The target is a STAS domain-containing protein from Actinomycetota.

Target sequence: MSCATPPPSPTRRRRPERPGDDHPHHMMTLTTAQRDGWHWVTVDGELHQDSAAQLQRRLDELARHGHTSVVLDLRPTAKLDFDALVALVLARTRLKREGGELLLRCPSTDVSKLLELTGLTDLLDVLDDCQPA

Starting minibinder: QNSKEEEKALEHLVKELRFFMEQFKKISKRDEDDDEEKSEELKELRKEFQKFLKLMVELAEEFPDDYADEFLKKFLR

The two are predicted to dock like this:
Amino acid sequence: MSCATPPPSPTRRRRPERPGDDHPHHMMTLTTAQRDGWHWVTVDGELHQDSAAQLQRRLDELARHGHTSVVLDLRPTAKLDFDALVALVLARTRLKREGGELLLRCPSTDVSKLLELTGLTDLLDVLDDCQPA
Amino acid sequence: QNSKEEEKALEHLVKELRFFMEQFKKISKRDEDDDEEKSEELKELRKEFQKFLKLMVELAEEFPDDYADEFLKKFLR
Repeated sequence: MSCATPPPSPTRRRRPERPGDDHPHHMMTLTTAQRDGWHWVTVDGELHQDSAAQLQRRLDELARHGHTSVVLDLRPTAKLDFDALVALVLARTRLKREGGELLLRCPSTDVSKLLELTGLTDLLDVLDDCQPA
Repeated sequence: QNSKEEEKALEHLVKELRFFMEQFKKISKRDEDDDEEKSEELKELRKEFQKFLKLMVELAEEFPDDYADEFLKKFLR
């Protein structure tokens, strides 16, 4: 019963952090959890050139520690640009070489349009459901 | 090993990938143009891009060392 209700997002406070910090959108937060042999990586924020590099380093680290079955949860991903998509294709290739898998979950409408625009839905494994983790 | 040839090949791949990025951006911004012409251009661009990506994947599989890691470092900085 509690599996369908994620806890409230207490880290999503609207409180201003600091008066001098005017670029909160440059930050991307990665949250990871292990479940049933899968490593769930939640991408909260924007995936563009700099933050895609951060994600790629996290996926590399997971693979080097034998965590090659990964679900990338894109539900809270506000934006995902072309650089990030290419990085995901290559990360999937690496994980598959190690016997693993990279699954994309719950892409937003904008992300889905980018996948269709580029034709990458054929090269990435996208889960259409938004099931509770 | 062949780090010098690898580096040249990686820079070439990054340049081609950025070329595809720019082409997709251009087509994406043409909202009000002829939809039929845009659809044909997009089909051709997507076909070439998928060919390029499959080549990149094959190269990453042929170079089992750090080829994909080095490519991503150069592409994503």

All structures and binding effects here are computed predictions, not measurements.

Q: The first mutant is E61N, in binder helix 2, where E61 only grazes target T93 and R97. Is it predicted to hold onto the target as well as the starting design?

A: Yes, about as well. N61 rests against target R97, and binder L76 picks up target Q49, but neither brings a clear benefit. The starting design remains the incumbent.

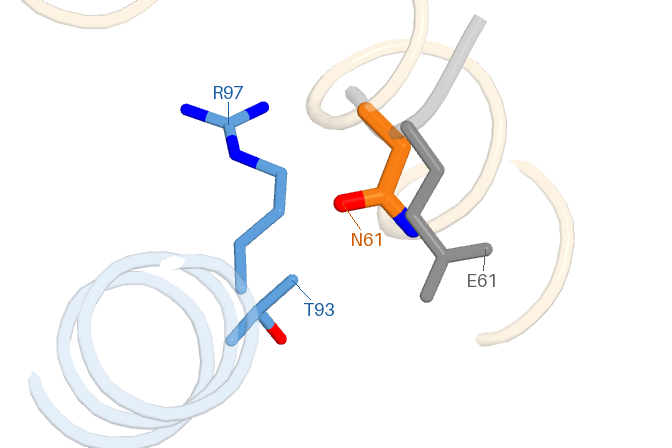
E61N near target T93 and R97, with the old side chain gray, the new one orange and target residues blue. The close-ups each come from a single predicted structure, whose polar contacts are dashed; the text goes by what most predictions agree on, which may be fewer bonds.

Q: The next mutant combines F24Y, F49E and D69E. Binder F24 (helix 1) touches target F82, L117 and T118; binder F49 (helix 2) touches target F82, T118 and L120; and binder D69 (helix 3) forms a salt bridge with target R94, close to target D60. What is the predicted consequence for binding?

A: Decline, and a large one. The mutant cannot be placed reliably on the target and is dropped. Burying the charge of F49E in a hydrophobic patch is a plausible cause, but no mutation is isolated.

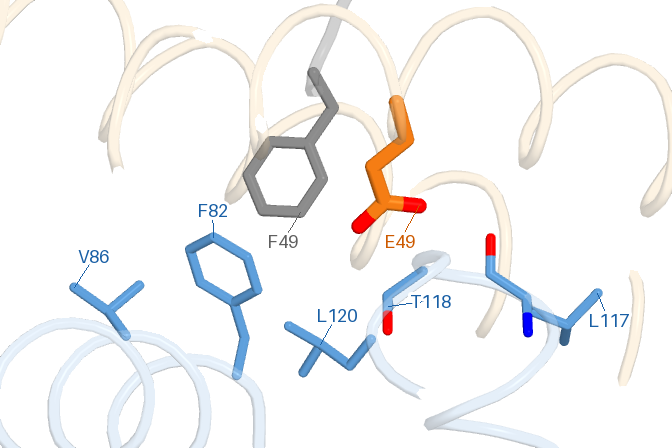
F49E with target F82, V86, L117, T118 and L120.

Q: Binder A60, late in helix 2, makes a backbone hydrogen bond to target R97. Predict the effect of A60M on complex formation.

A: Complex formation is predicted to be favoured, and this mutant becomes the incumbent. M60 trades that bond for contact with target L90, while binder L76 gains target Q49. The longer side chain probably covers hydrophobic surface that alanine cannot reach.

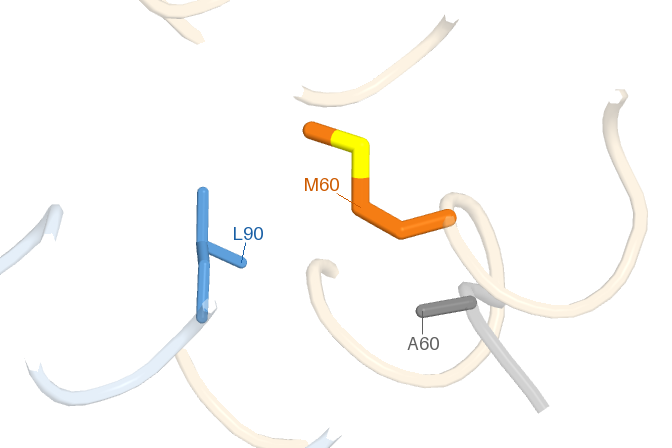
A60M with target L90.

Q: Binder A68, in helix 3, lies against target R94. Does A68Y leave the predicted affinity intact?

A: Yes, it is essentially unchanged, and the incumbent stays. Y68 hydrogen-bonds to target Q56 and touches L90 and R94, but binder L72 loses target A87 and L90. The gains and losses may cancel.

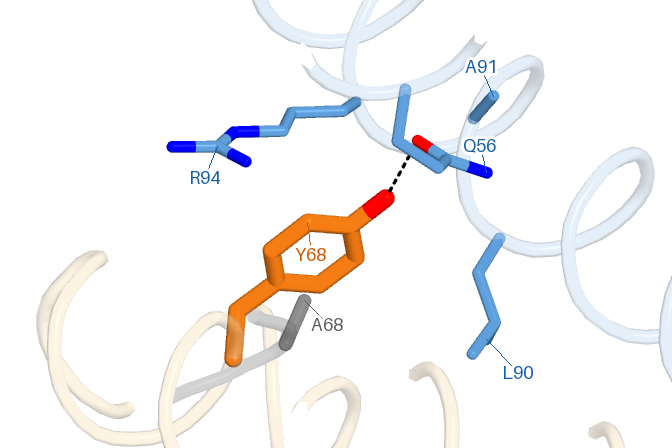
A68Y with target Q56, L90, A91 and R94.

Q: Binder D65, at the start of helix 3, brushes target R94. Is D65N expected to impair binding?

A: No, predicted binding is left intact. N65 hydrogen-bonds to target R97, and the negative charge seems dispensable here. The mutation is not kept.

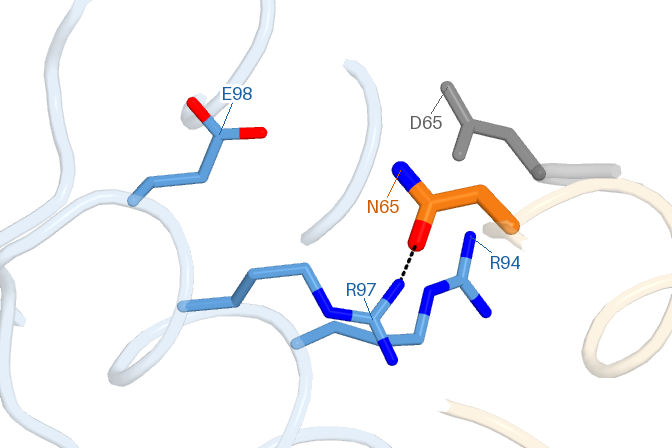
D65N with target R94, R97 and E98.

Q: Binder L53, in the middle of helix 2, sits against target L120. Is the L53R mutant predicted to hold on as well as the incumbent?

A: No, it is predicted to hold on far less well and is discarded. No dependable binding arrangement emerges, probably because a long, charged arginine is hard to bury against a leucine.

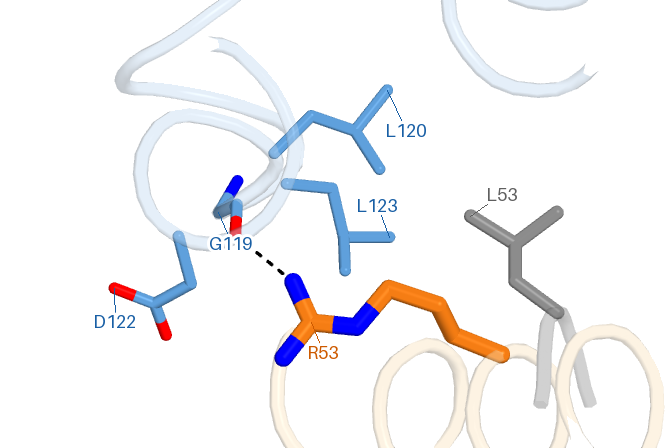
L53R with target G119, L120, D122 and L123.

Q: Binder L72, in helix 3, contacts target Q56, A87 and L90. What verdict describes the predicted binding consequence of L72W?

A: None, or close to it, so the incumbent stands. W72 keeps target A87 and L90 and exchanges Q56 for A53 and D83. However, binder R18 loses its salt bridge to target D83, and binder F75 leaves target V86. The larger ring seems to redistribute contacts without improving the fit.

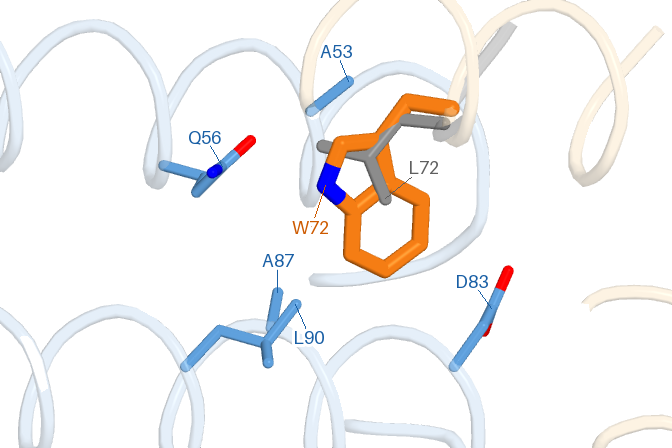
L72W with target A53, Q56, D83, A87 and L90, the old binder laid onto the new pose.

Q: Binder R46, in helix 2, hydrogen-bonds to the backbone of target E116 and L117 and lies along T118 and G119. What is the outlook for complex formation with R46Y?

A: Complex formation is predicted to be strongly disfavoured, and the mutant, whose placement is uncertain, is dropped. Arginine can donate hydrogen bonds to the exposed carbonyls at the end of a target helix, an arrangement tyrosine probably cannot reproduce.

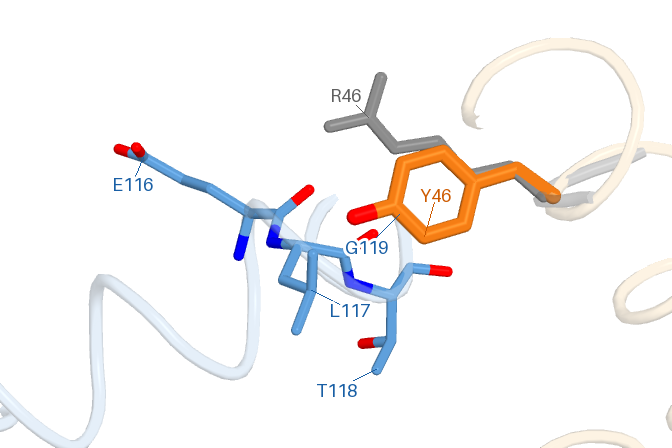
R46Y with target E116, L117, T118 and G119, the mutant laid onto the earlier design's pose.

Q: Binder F63, in the loop after helix 2, has no consistent contact with the target. Does predicted affinity stay intact with F63L?

A: Yes, it is about the same, and the incumbent stays. L63 just skims target R97. Binder E61 gains target T93 and binder D65 a salt bridge to target R97, with no clear payoff.

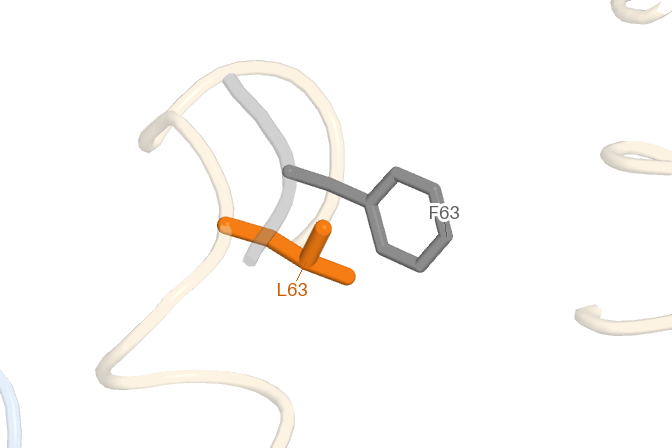
F63L, with no target residue close enough to be drawn.

Q: Binder F24, in helix 1, touches target F82, L117 and T118. Does F24L impair predicted binding?

A: No, it improves predicted binding and gives a new incumbent. L24 retains only target F82. Around it, binder M21 gains target D83, binder K25 gains target F82, and binder F49 moves from target F82 to V86, while binder L17 and L72 lose target V86 and A87, respectively. A smaller hydrophobic residue may let its neighbours settle better, though the contacts alone do not explain the gain.

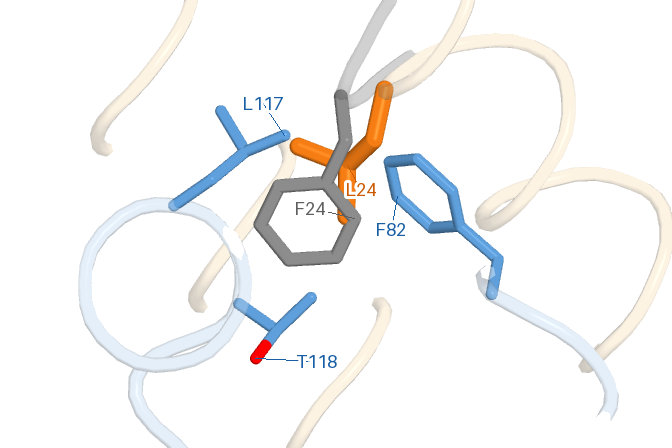
F24L with target F82, L117 and T118.

Q: Binder F75, in helix 3, rests on target D83 and V86 and makes a backbone hydrogen bond to Q49. Should the F75Y mutant hold on as well as before?

A: Yes, about as well in the prediction, and it is not kept. Y75 has no lasting target contact, and the binder shifts. Its L17 and R18 gain target F82, its M21 moves from target D83 to L114, and its K25 and F49 lose target F82 and V86, respectively.

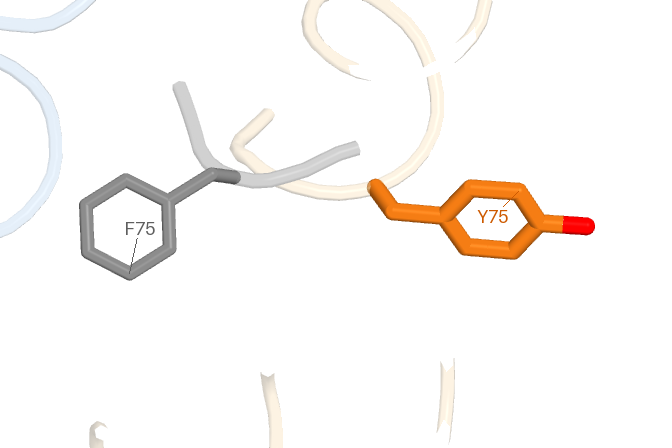
F75Y, the old binder laid onto the new pose, with no target residue close enough to be drawn.

Q: The next mutant carries L42I, R46Y and V57L, all in helix 2. Binder L42 touches target L117, binder R46 bonds to that residue's backbone and lies along target T118 and G119, and binder V57 touches target T93. What is the forecast for binding?

A: Decline. The predicted loss is large, no trustworthy complex emerges, and the incumbent stays. R46Y did similar damage alone and could account for this, so little can be said about the other mutations.

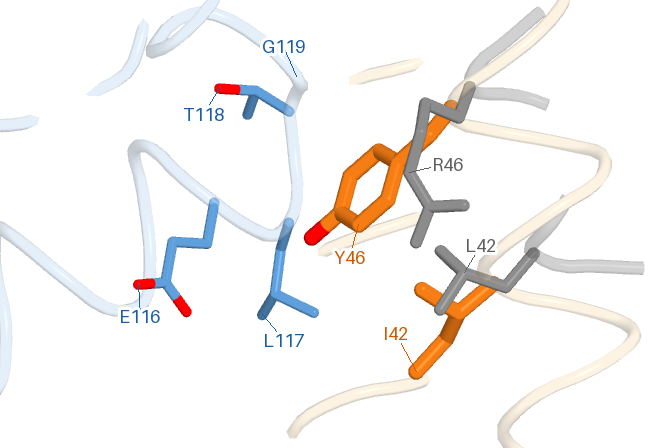
R46Y and L42I with target E116, L117, T118 and G119.

Q: Binder F75 still contacts target Q49, D83 and V86. Predict how F75L affects complex formation.

A: Complex formation is predicted to be disfavoured, and the mutant is dropped. L75 makes no stable target contact. The changes elsewhere match those of F75Y, so the contacts do not explain why leucine fares worse than tyrosine.

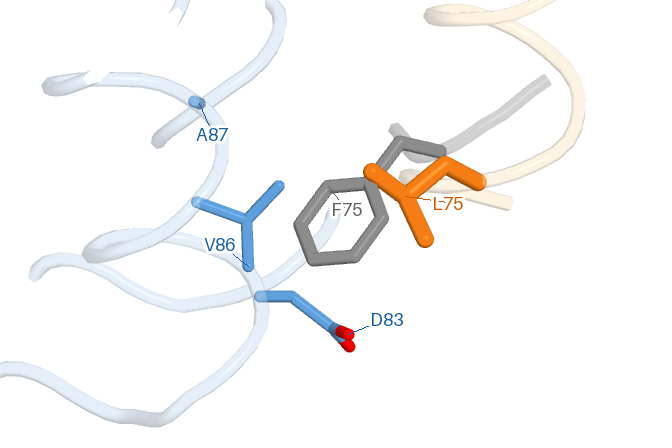
F75L with target D83, V86 and A87.

Q: Binder M21, in helix 1, touches target F82 and D83. Does M21F leave the predicted affinity intact?

A: No, predicted affinity actually increases, making this the incumbent. F21 contacts target F82, L85, L114 and T118. The binder shifts, bringing its V14, L17 and R18 onto target F82, while its K25 leaves that residue and its F49 leaves target V86 and L120. The rigid ring probably fills this largely hydrophobic pocket better than methionine.

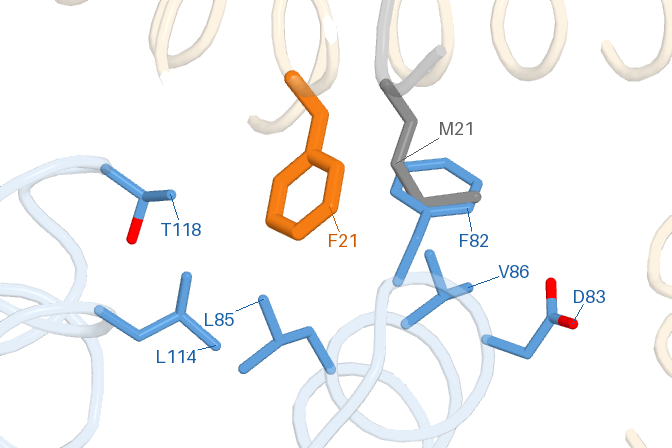
M21F with target F82, D83, L85, V86, L114 and T118.

Q: Now R18K, L53V and F63L come together. Binder R18 (helix 1) touches target F82 and forms a salt bridge with D83, binder L53 now touches target V89, and binder F63 makes a backbone hydrogen bond to target R97. Is binding expected to be impaired?

A: No, predicted binding improves, and all three are carried forward. K18 keeps target F82 without the salt bridge, V53 meets target L120, and L63 keeps the backbone bond. Binder F49, M56 and M60 gain target L120, V89 and T93, respectively, although binder Q50, L72 and L76 lose contacts. Helix 2 may seat more snugly, but no single mutation can be credited; F63L alone made little difference earlier.

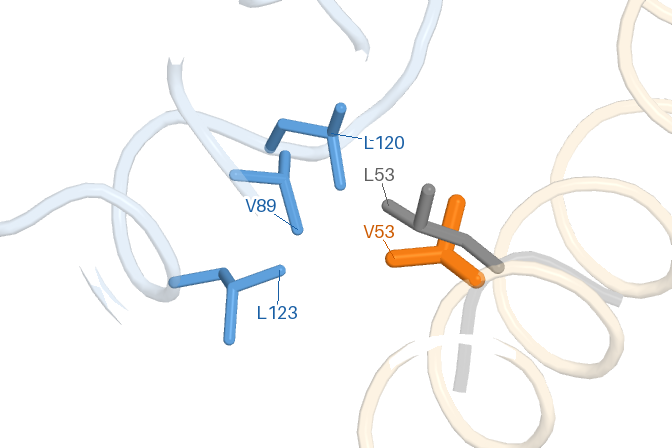
L53V with target V89, L120 and L123.

Q: Binder F75 continues to lie on target D83 and V86, its backbone bonded to Q49. Is the F75W mutant predicted to hold on as well as the incumbent?

A: No, it is predicted to hold on less well and is discarded. W75 keeps the bond to target Q49 and adds one to D83, but gives up the nonpolar contacts. Binder M56 also loses target V86, and binder M60 and E61 lose target T93. With leucine also worse and tyrosine tolerated, a ring of about phenylalanine's size may suit this position.

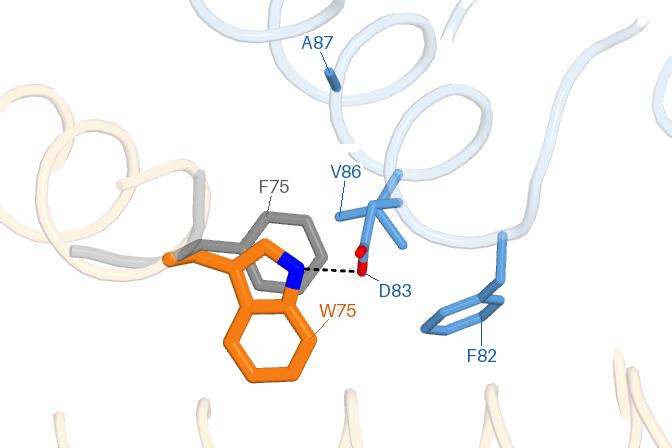
F75W with target F82, D83, V86 and A87.

Q: Binder D65 now forms a salt bridge with target R97 and sits near the like-charged E98. What is the predicted binding consequence of D65E?

A: None to speak of, and the incumbent stays. E65 loses the bridge and remains near target E98, while binder E61 and L72 lose target R97 and R94, respectively. As with D65N, this position appears to contribute little.

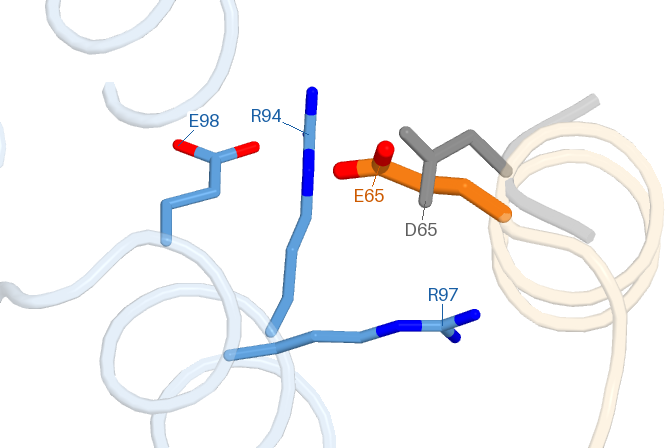
D65E with target R94, R97 and E98.

The best design overall carries R18K, M21F, F24L, L53V, A60M and F63L. It is predicted to bind far better than the starting design, with a confidently modelled interface.

Final sequence: QNSKEEEKALEHLVKELKFFFEQLKKISKRDEDDDEEKSEELKELRKEFQKFVKLMVELMEELPDDYADEFLKKFLR

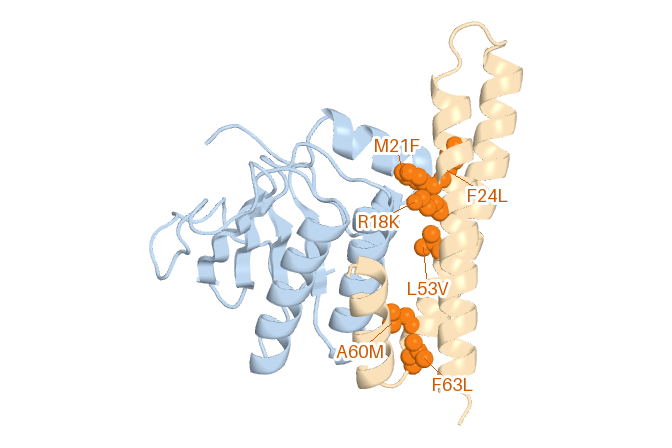
The final complex, with the target pale blue, the binder pale orange and the side chains that differ from the start as orange spheres.

For this target, the predictions favour hydrophobic side chains of well-matched size. In binder helix 1, they favour phenylalanine at 21, in the pocket formed by target F82, L85, L114 and T118, and leucine over phenylalanine at 24. In helix 2, they favour arginine at 46 for the backbone of target E116 and L117, nonpolar residues at 49 and 53 against target L120, and methionine at 60, joining binder M56 over target L90. In helix 3, phenylalanine suits 75, against target D83 and V86.

The predictions argue against tyrosine at binder position 46, arginine at 53, leucine or tryptophan at 75 and, less certainly, a charge at 49. Polar swaps at 61 and 65 and extra bulk at 68 and 72 bring no clear predicted gain.